# A nanobody against a PqqD family protein, mutation by mutation

The surface this nanobody covers on its target, an HPr-rel-A system PqqD family protein from unclassified Ignavibacteria, is made of a strand, a short loop and neighbouring helices. It presents aromatic and aliphatic side chains beside a cluster of charged and polar ones. All structures and binding outcomes here come from computation, not experiment.

Target sequence: MTNYHLQENLAVSDSGFLFHASTGETFTVNETGKTIIKLLQQKKEKDEIFSQLVNEFDIEAGLLEKDYEDFINQLKNFSLIEVK

Starting nanobody: QVQLVESGGGSVQAGGSLRLSCVASGDTSSIRTVGWFRQAPGKEREGVAALNIKFEFVYYADSVKGRFTVSLDNAKNTVYLQMNSLKPEDTALYYCAAAEGGDNPFNVAEEYLYWGQGTQVTVSA

This is the structural model for those sequences.
Amino acid sequence: MTNYHLQENLAVSDSGFLFHASTGETFTVNETGKTIIKLLQQKKEKDEIFSQLVNEFDIEAGLLEKDYEDFINQLKNFSLIEVK
Amino acid sequence: QVQLVESGGGSVQAGGSLRLSCVASGDTSSIRTVGWFRQAPGKEREGVAALNIKFEFVYYADSVKGRFTVSLDNAKNTVYLQMNSLKPEDTALYYCAAAEGGDNPFNVAEEYLYWGQGTQVTVSA
Repeated sequence: MTNYHLQENLAVSDSGFLFHASTGETFTVNETGKTIIKLLQQKKEKDEIFSQLVNEFDIEAGLLEKDYEDFINQLKNFSLIEVK
Repeated sequence: QVQLVESGGGSVQAGGSLRLSCVASGDTSSIRTVGWFRQAPGKEREGVAALNIKFEFVYYADSVKGRFTVSLDNAKNTVYLQMNSLKPEDTALYYCAAAEGGDNPFNVAEEYLYWGQGTQVTVSA
């Protein structure tokens, strides 16, 4: 079972500003991206994350899979998330 | 096919501002990432900033953080690079580039399929 664990020292503001304290790196995201980050911080599984995104943002579920995996890969590229 | 056209370049004194535009046309539905690159004479091309379109995840090179801002206008198929507090070191030919992957590292030019012709930015002391 593949689980993604967000780095614990990643701060997320209400405006979508991200700050990684250990590296000093900063990022921004939109509301959809912020929602994904917050759900990952709450240790939610992929199925629950998808359910909330579809309901809250009226996103087609069939398109969401690739966009989500790309986002996760970007988080990995910046060492903000790890697979456990 | 996707075409990218940059505009907004020019000459400005140090401390000034410029806003670059990157207008995309053609079949843009497959584009997931837009990056800004620059190349100064005699130097290698370097990544400046990148934007994942779906989540508007934006990353900046350390040399431009706090001075440059990327924004997206989906209705106009346009990505902007707002450049403030410009320095002579920012002098370069600026390119926008687009990729079909949403997970590309911002400074890996080989991941970008479509490139504009570039717009010159010159910052005098």

Residues are numbered sequentially along each chain, not by an antibody scheme. Every mutation is in the binder, and each mutant is built on the running best and compared with it.

## F55I

F55I decreases predicted affinity. In CDR2, F55 lies against target T32, G33, I36, D67 and F71, and its backbone hydrogen-bonds to that of N30. Isoleucine keeps most of this and adds V29, but no longer reaches I36 or D67. The shorter, branched side chain probably fills the site less well.

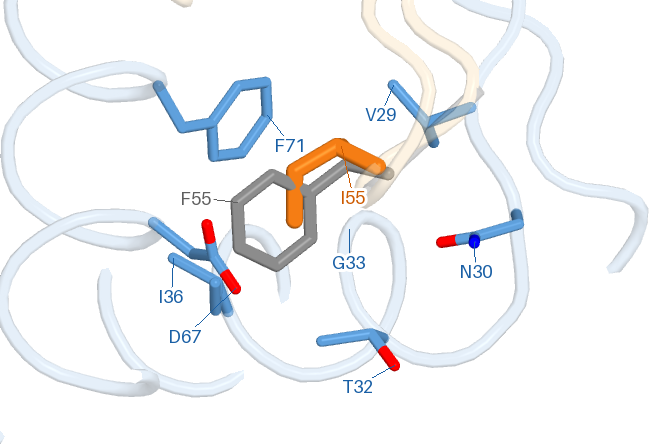
F55I with target V29, N30, T32, G33, I36, D67 and F71; in the close-ups, old side chains are gray, new ones orange and target residues blue. The close-ups each come from a single predicted structure, whose polar contacts are dashed; some don't hold up in repeat predictions, and the text doesn't count them.

## F106I

The F106I mutant is a better predicted binder and becomes the running best. Neither side chain at this CDR3 position touches the target consistently. Binder D103 gains contact with target Q74, so the effect may be indirect, through the shape of the loop.

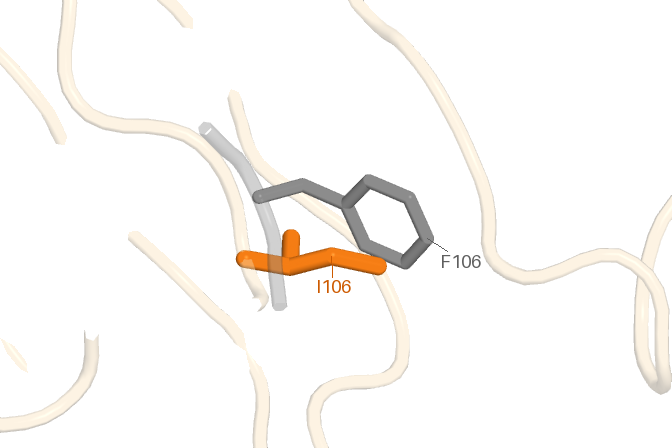
F106I, with no target residue near enough to draw.

## F57D

F57D is expected to reduce affinity sharply. The CDR2 ring it replaces rests on target F27, V29, F71, Q74, L75 and F78, a mostly hydrophobic patch. The mutant has no reliable modelled pose, plausibly because a small carboxylate covers little of that patch and is costly to remove from water.

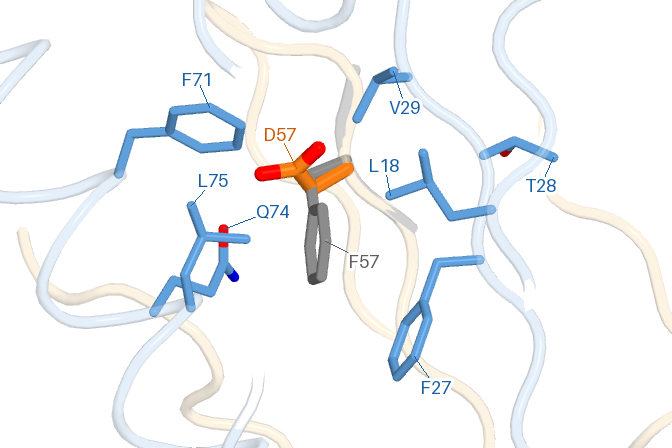
F57D laid onto the earlier design's pose, with target L18, F27, V29, F71, Q74 and L75.

## F55L

With F55L, the nanobody is predicted to bind much more weakly. Leucine retains the backbone bond to target N30 and touches T32, I36 and F71, but loses G33 and D67. Both aliphatic replacements give up D67, suggesting that the site needs the breadth of a ring as well as hydrophobicity.

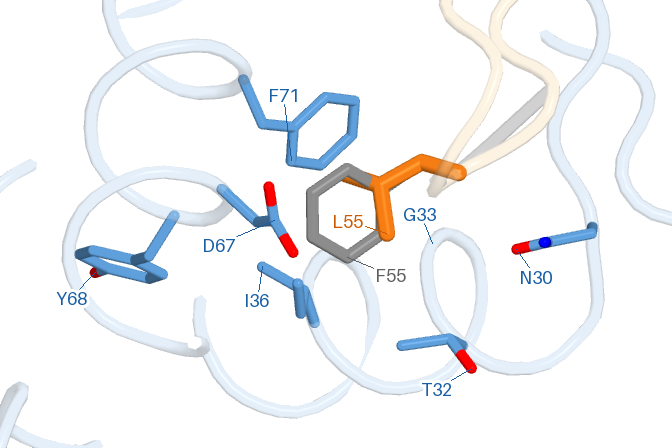
F55L with target N30, T32, G33, I36, D67 and F71.

## R32D

R32D makes a poorer predicted binder. In CDR1, R32 lies against target K66 and forms a salt bridge with D67. Aspartate pairs with K66 instead, but sits near the acidic D67 and D70, where repulsion probably outweighs the new bridge.

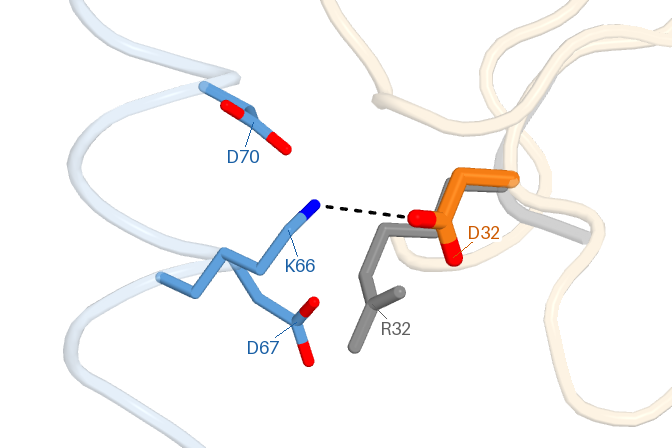
R32D with target K66, D67 and D70.

## F55Y/E56Q/D103N

F55Y/E56Q/D103N is far less likely to bind, by the model, and its placement is uncertain. It adds a hydroxyl to the ring at 55 and neutralizes both E56, which touched target N30, and D103, which hydrogen-bonded to target N73. The three effects cannot be separated.

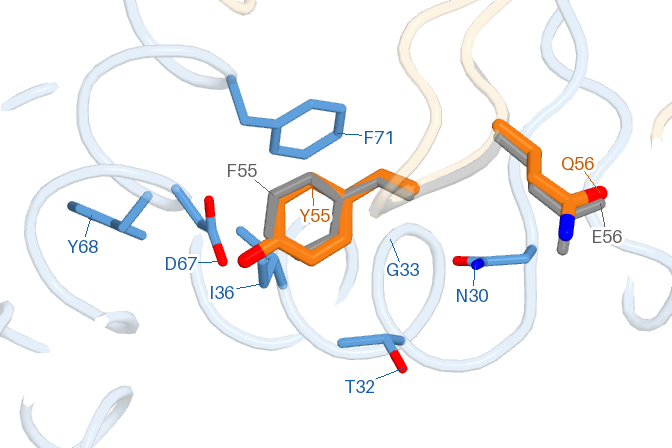
F55Y and E56Q with target N30, T32, G33, I36, D67 and F71.

## R32G/F57M/G101S

Predicted affinity decreases with R32G/F57M/G101S. Methionine reaches the same target residues as F57, and S101 in CDR3 only grazes target K66 and D70. Glycine surrenders the salt bridge to target D67, although binder K54 forms one instead. Binder V58 also loses its backbone bond to target T28, leaving several possible causes.

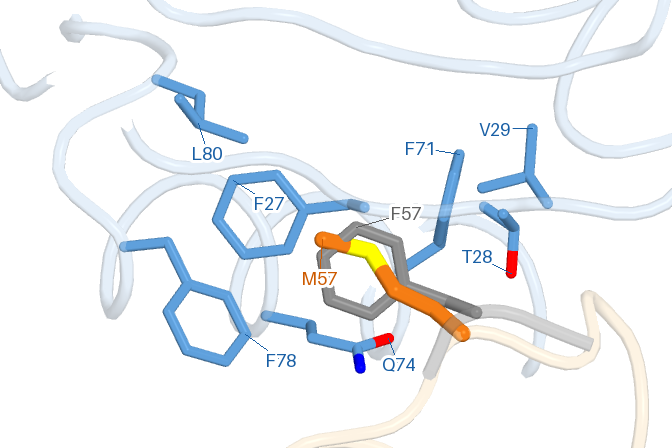
F57M with target F27, V29, F71, Q74 and F78.

## F55A/F57I/G102Q

F55A/F57I/G102Q is a much poorer predicted binder, with no dependable pose. Both CDR2 rings are gone, as is the CDR3 glycine whose backbone bonded to target D70. Lost hydrophobic packing is a likely contributor, though no mutation is isolated.

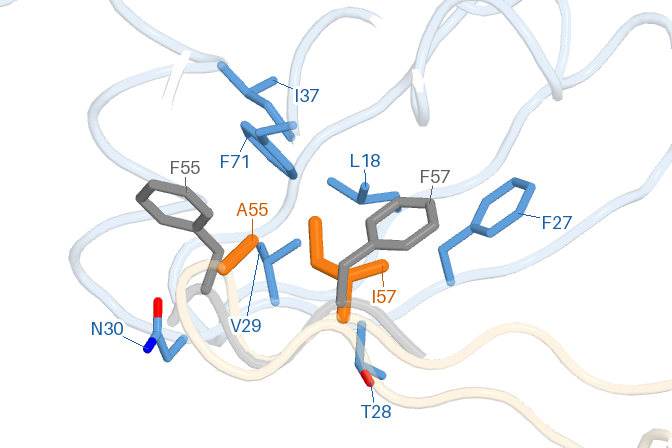
F57I and F55A laid onto the earlier design's pose, with target L18, F27, V29, N30 and F71.

## D103S

D103S is expected to reduce affinity. Serine removes a negative charge from beside target D70 and keeps the backbone bond to N77, but loses the packing on D70 and the hydrogen bond to N73. Those contacts appear to be worth more than the relief from repulsion.

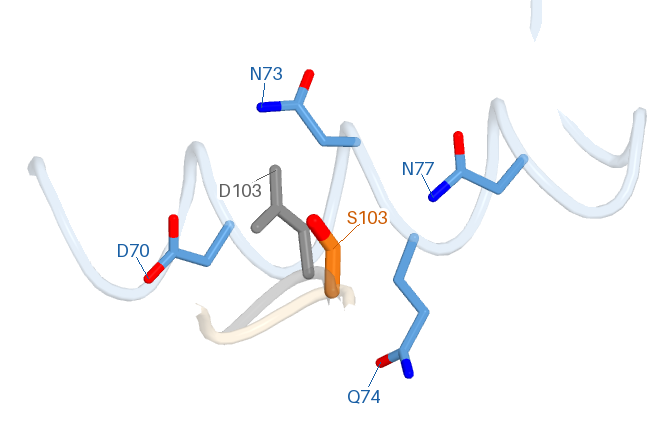
D103S with target D70, N73, Q74 and N77.

## D103E

The D103E mutant is predicted to bind more weakly. Glutamate keeps the like charge near target D70 while losing the packing and the bonds to N73 and N77. One extra methylene seems enough to spoil the fit.

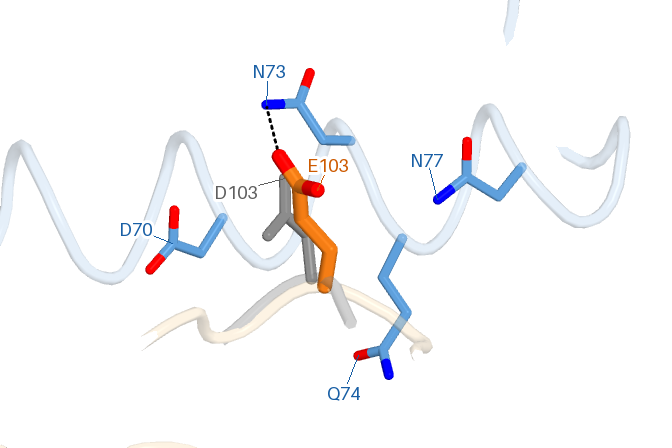
D103E with target D70, N73, Q74 and N77.

## F55L/E100D/G102D

Predicted affinity falls steeply with F55L/E100D/G102D, and no pose is well supported. E100 only brushed target K66, while D102 introduces an acid where the backbone bonded to target D70. F55L was very unfavorable alone and could account for the result.

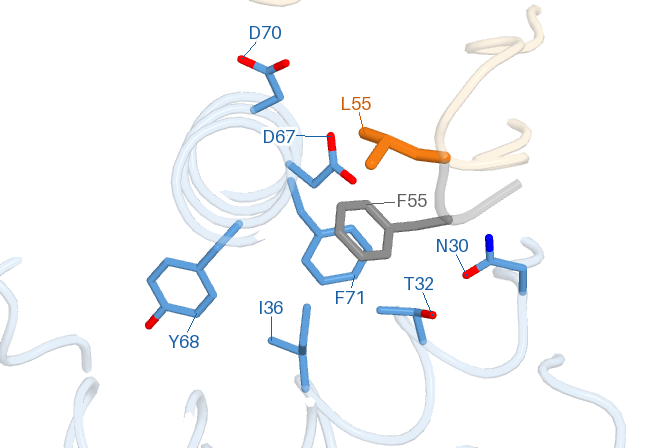
F55L with target N30, T32, I36, D67, D70 and F71.

## V58Y

V58Y is expected to enhance affinity and is carried forward. Its own contacts do not explain why: tyrosine only skims target F27 and T28, and the backbone bond to T28 disappears. A small shift in pose may help, since binder N52 now hydrogen-bonds to target Q74 and binder F57 reaches target L80.

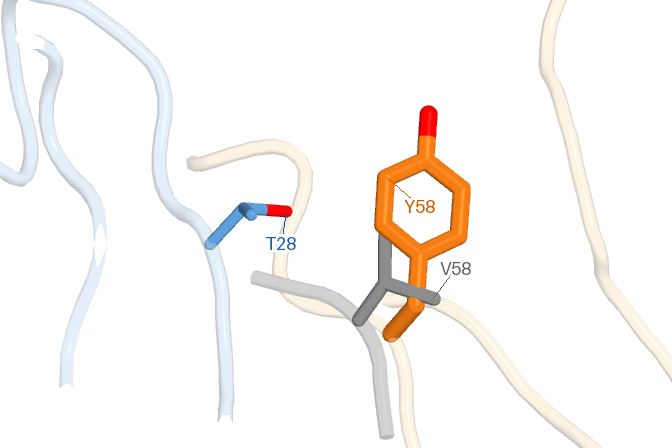
V58Y with target T28.

## F57Y

F57Y greatly decreases predicted affinity. Tyrosine keeps target F71 and Q74 but loses F27, V29, F78 and L80, and binder N52 and G102 lose their bonds to Q74. The hydrophobic patch probably cannot accommodate the hydroxyl, which would push the ring out of place.

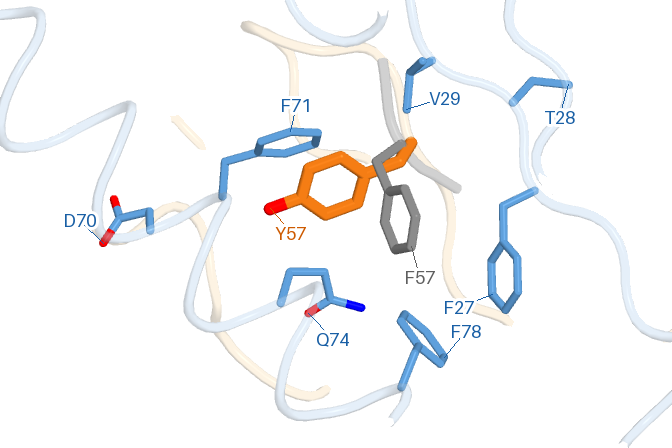
F57Y with target F27, V29, F71, Q74 and F78.

## N52L/Y58I/P105D

N52L/Y58I/P105D is predicted to bind more tightly and becomes the running best. In CDR2, L52 exchanges a hydrogen bond to target Q74 for packing on D70, F71 and Q74, and I58 restores the backbone bond to target T28. D105 in CDR3 makes only slight contact with target N77. Binder R32 and K54 gain salt bridges to target D70 and D67, respectively. Added packing and charge pairing may both help, but the credit belongs to the set.

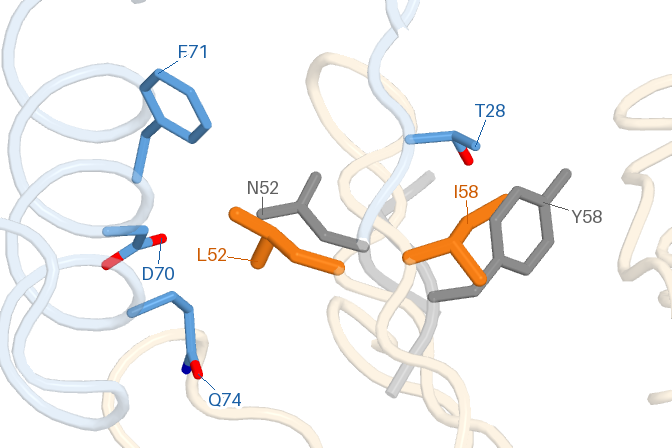
N52L and Y58I with target T28, D70, F71 and Q74.

## E56L/F57H/G102S

By the model, E56L/F57H/G102S is much less likely to bind, and it finds no convincing pose. It alters the residue touching target N30 and the glycine whose backbone now bonds to target Q74. It also offers a polar ring to the hydrophobic patch, a plausible but unproven cause given F57D and F57Y.

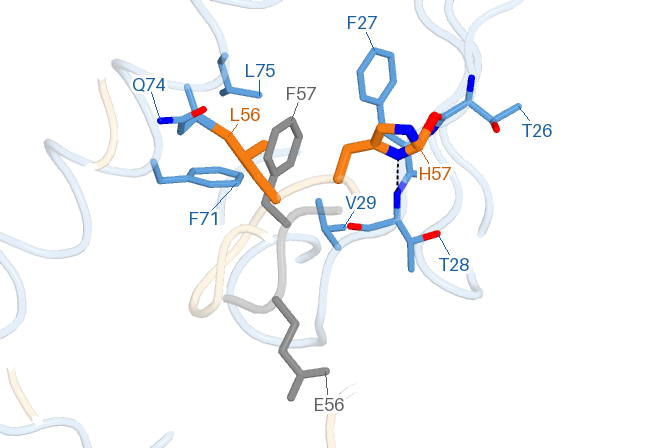
F57H and E56L with target F27, T28, V29, F71, Q74 and L75.

## K54R/G102L/I106L

K54R/G102L/I106L yields a poorer predicted binder. R54 preserves the salt bridge to target D67, and L106 packs on target Q74 and F78, as I106 does by this stage. L102 trades a backbone bond to Q74 for packing, and binder R32 loses its bridge to target D70. These losses may matter, but new hydrogen bonds also form, so the cause is unclear.

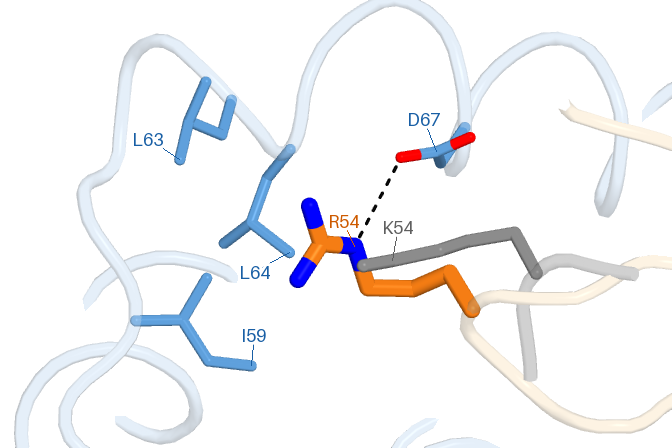
K54R with target L63, L64 and D67.

## K54N/I58Q/I106H

K54N/I58Q/I106H is expected to reduce affinity greatly, and the model cannot place it reliably. It removes the charge paired with target D67 and puts polar residues beside target T28 and F78. Any of these changes could contribute.

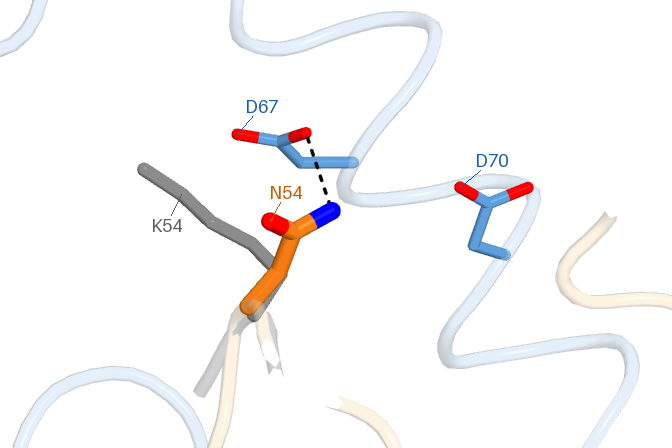
K54N with target D67 and D70.

## The final design

The overall best carries N52L/V58I/P105D/F106I relative to the start. It is a far better predicted binder, with a confidently modelled interface.

Final nanobody: QVQLVESGGGSVQAGGSLRLSCVASGDTSSIRTVGWFRQAPGKEREGVAALLIKFEFIYYADSVKGRFTVSLDNAKNTVYLQMNSLKPEDTALYYCAAAEGGDNDINVAEEYLYWGQGTQVTVSA

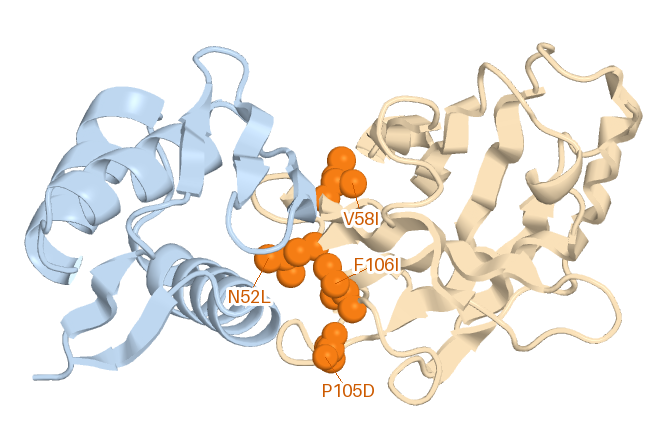
The final complex, with the target pale blue, the binder pale orange and side chains that differ from the start as orange spheres.

## What the target wants

Above all, the predictions favor two CDR2 phenylalanines: binder F55 against target G33, I36, D67 and F71, and binder F57 on the patch around target F27, V29, F71 and F78. Aliphatic replacements at 55 and a charge or hydroxyl at 57 are best avoided.

Around this core, the favored design places aliphatic L52 on target F71 and Q74, and I106 on Q74 and F78. Positive side chains at binder 32 and 54 complement target D67 and D70, whereas an acid at 32 is disfavored. The backbones of binder 55, 58 and 60 hydrogen-bond to target N30, T28 and T26, though the V58Y prediction suggests that the bond at 58 is dispensable.

In CDR3, the predictions prefer aspartate to serine or glutamate at 103, although it is not among the final contacts. Glycine is the cautious choice at 102, where every replacement came with other mutations and lower predicted affinity.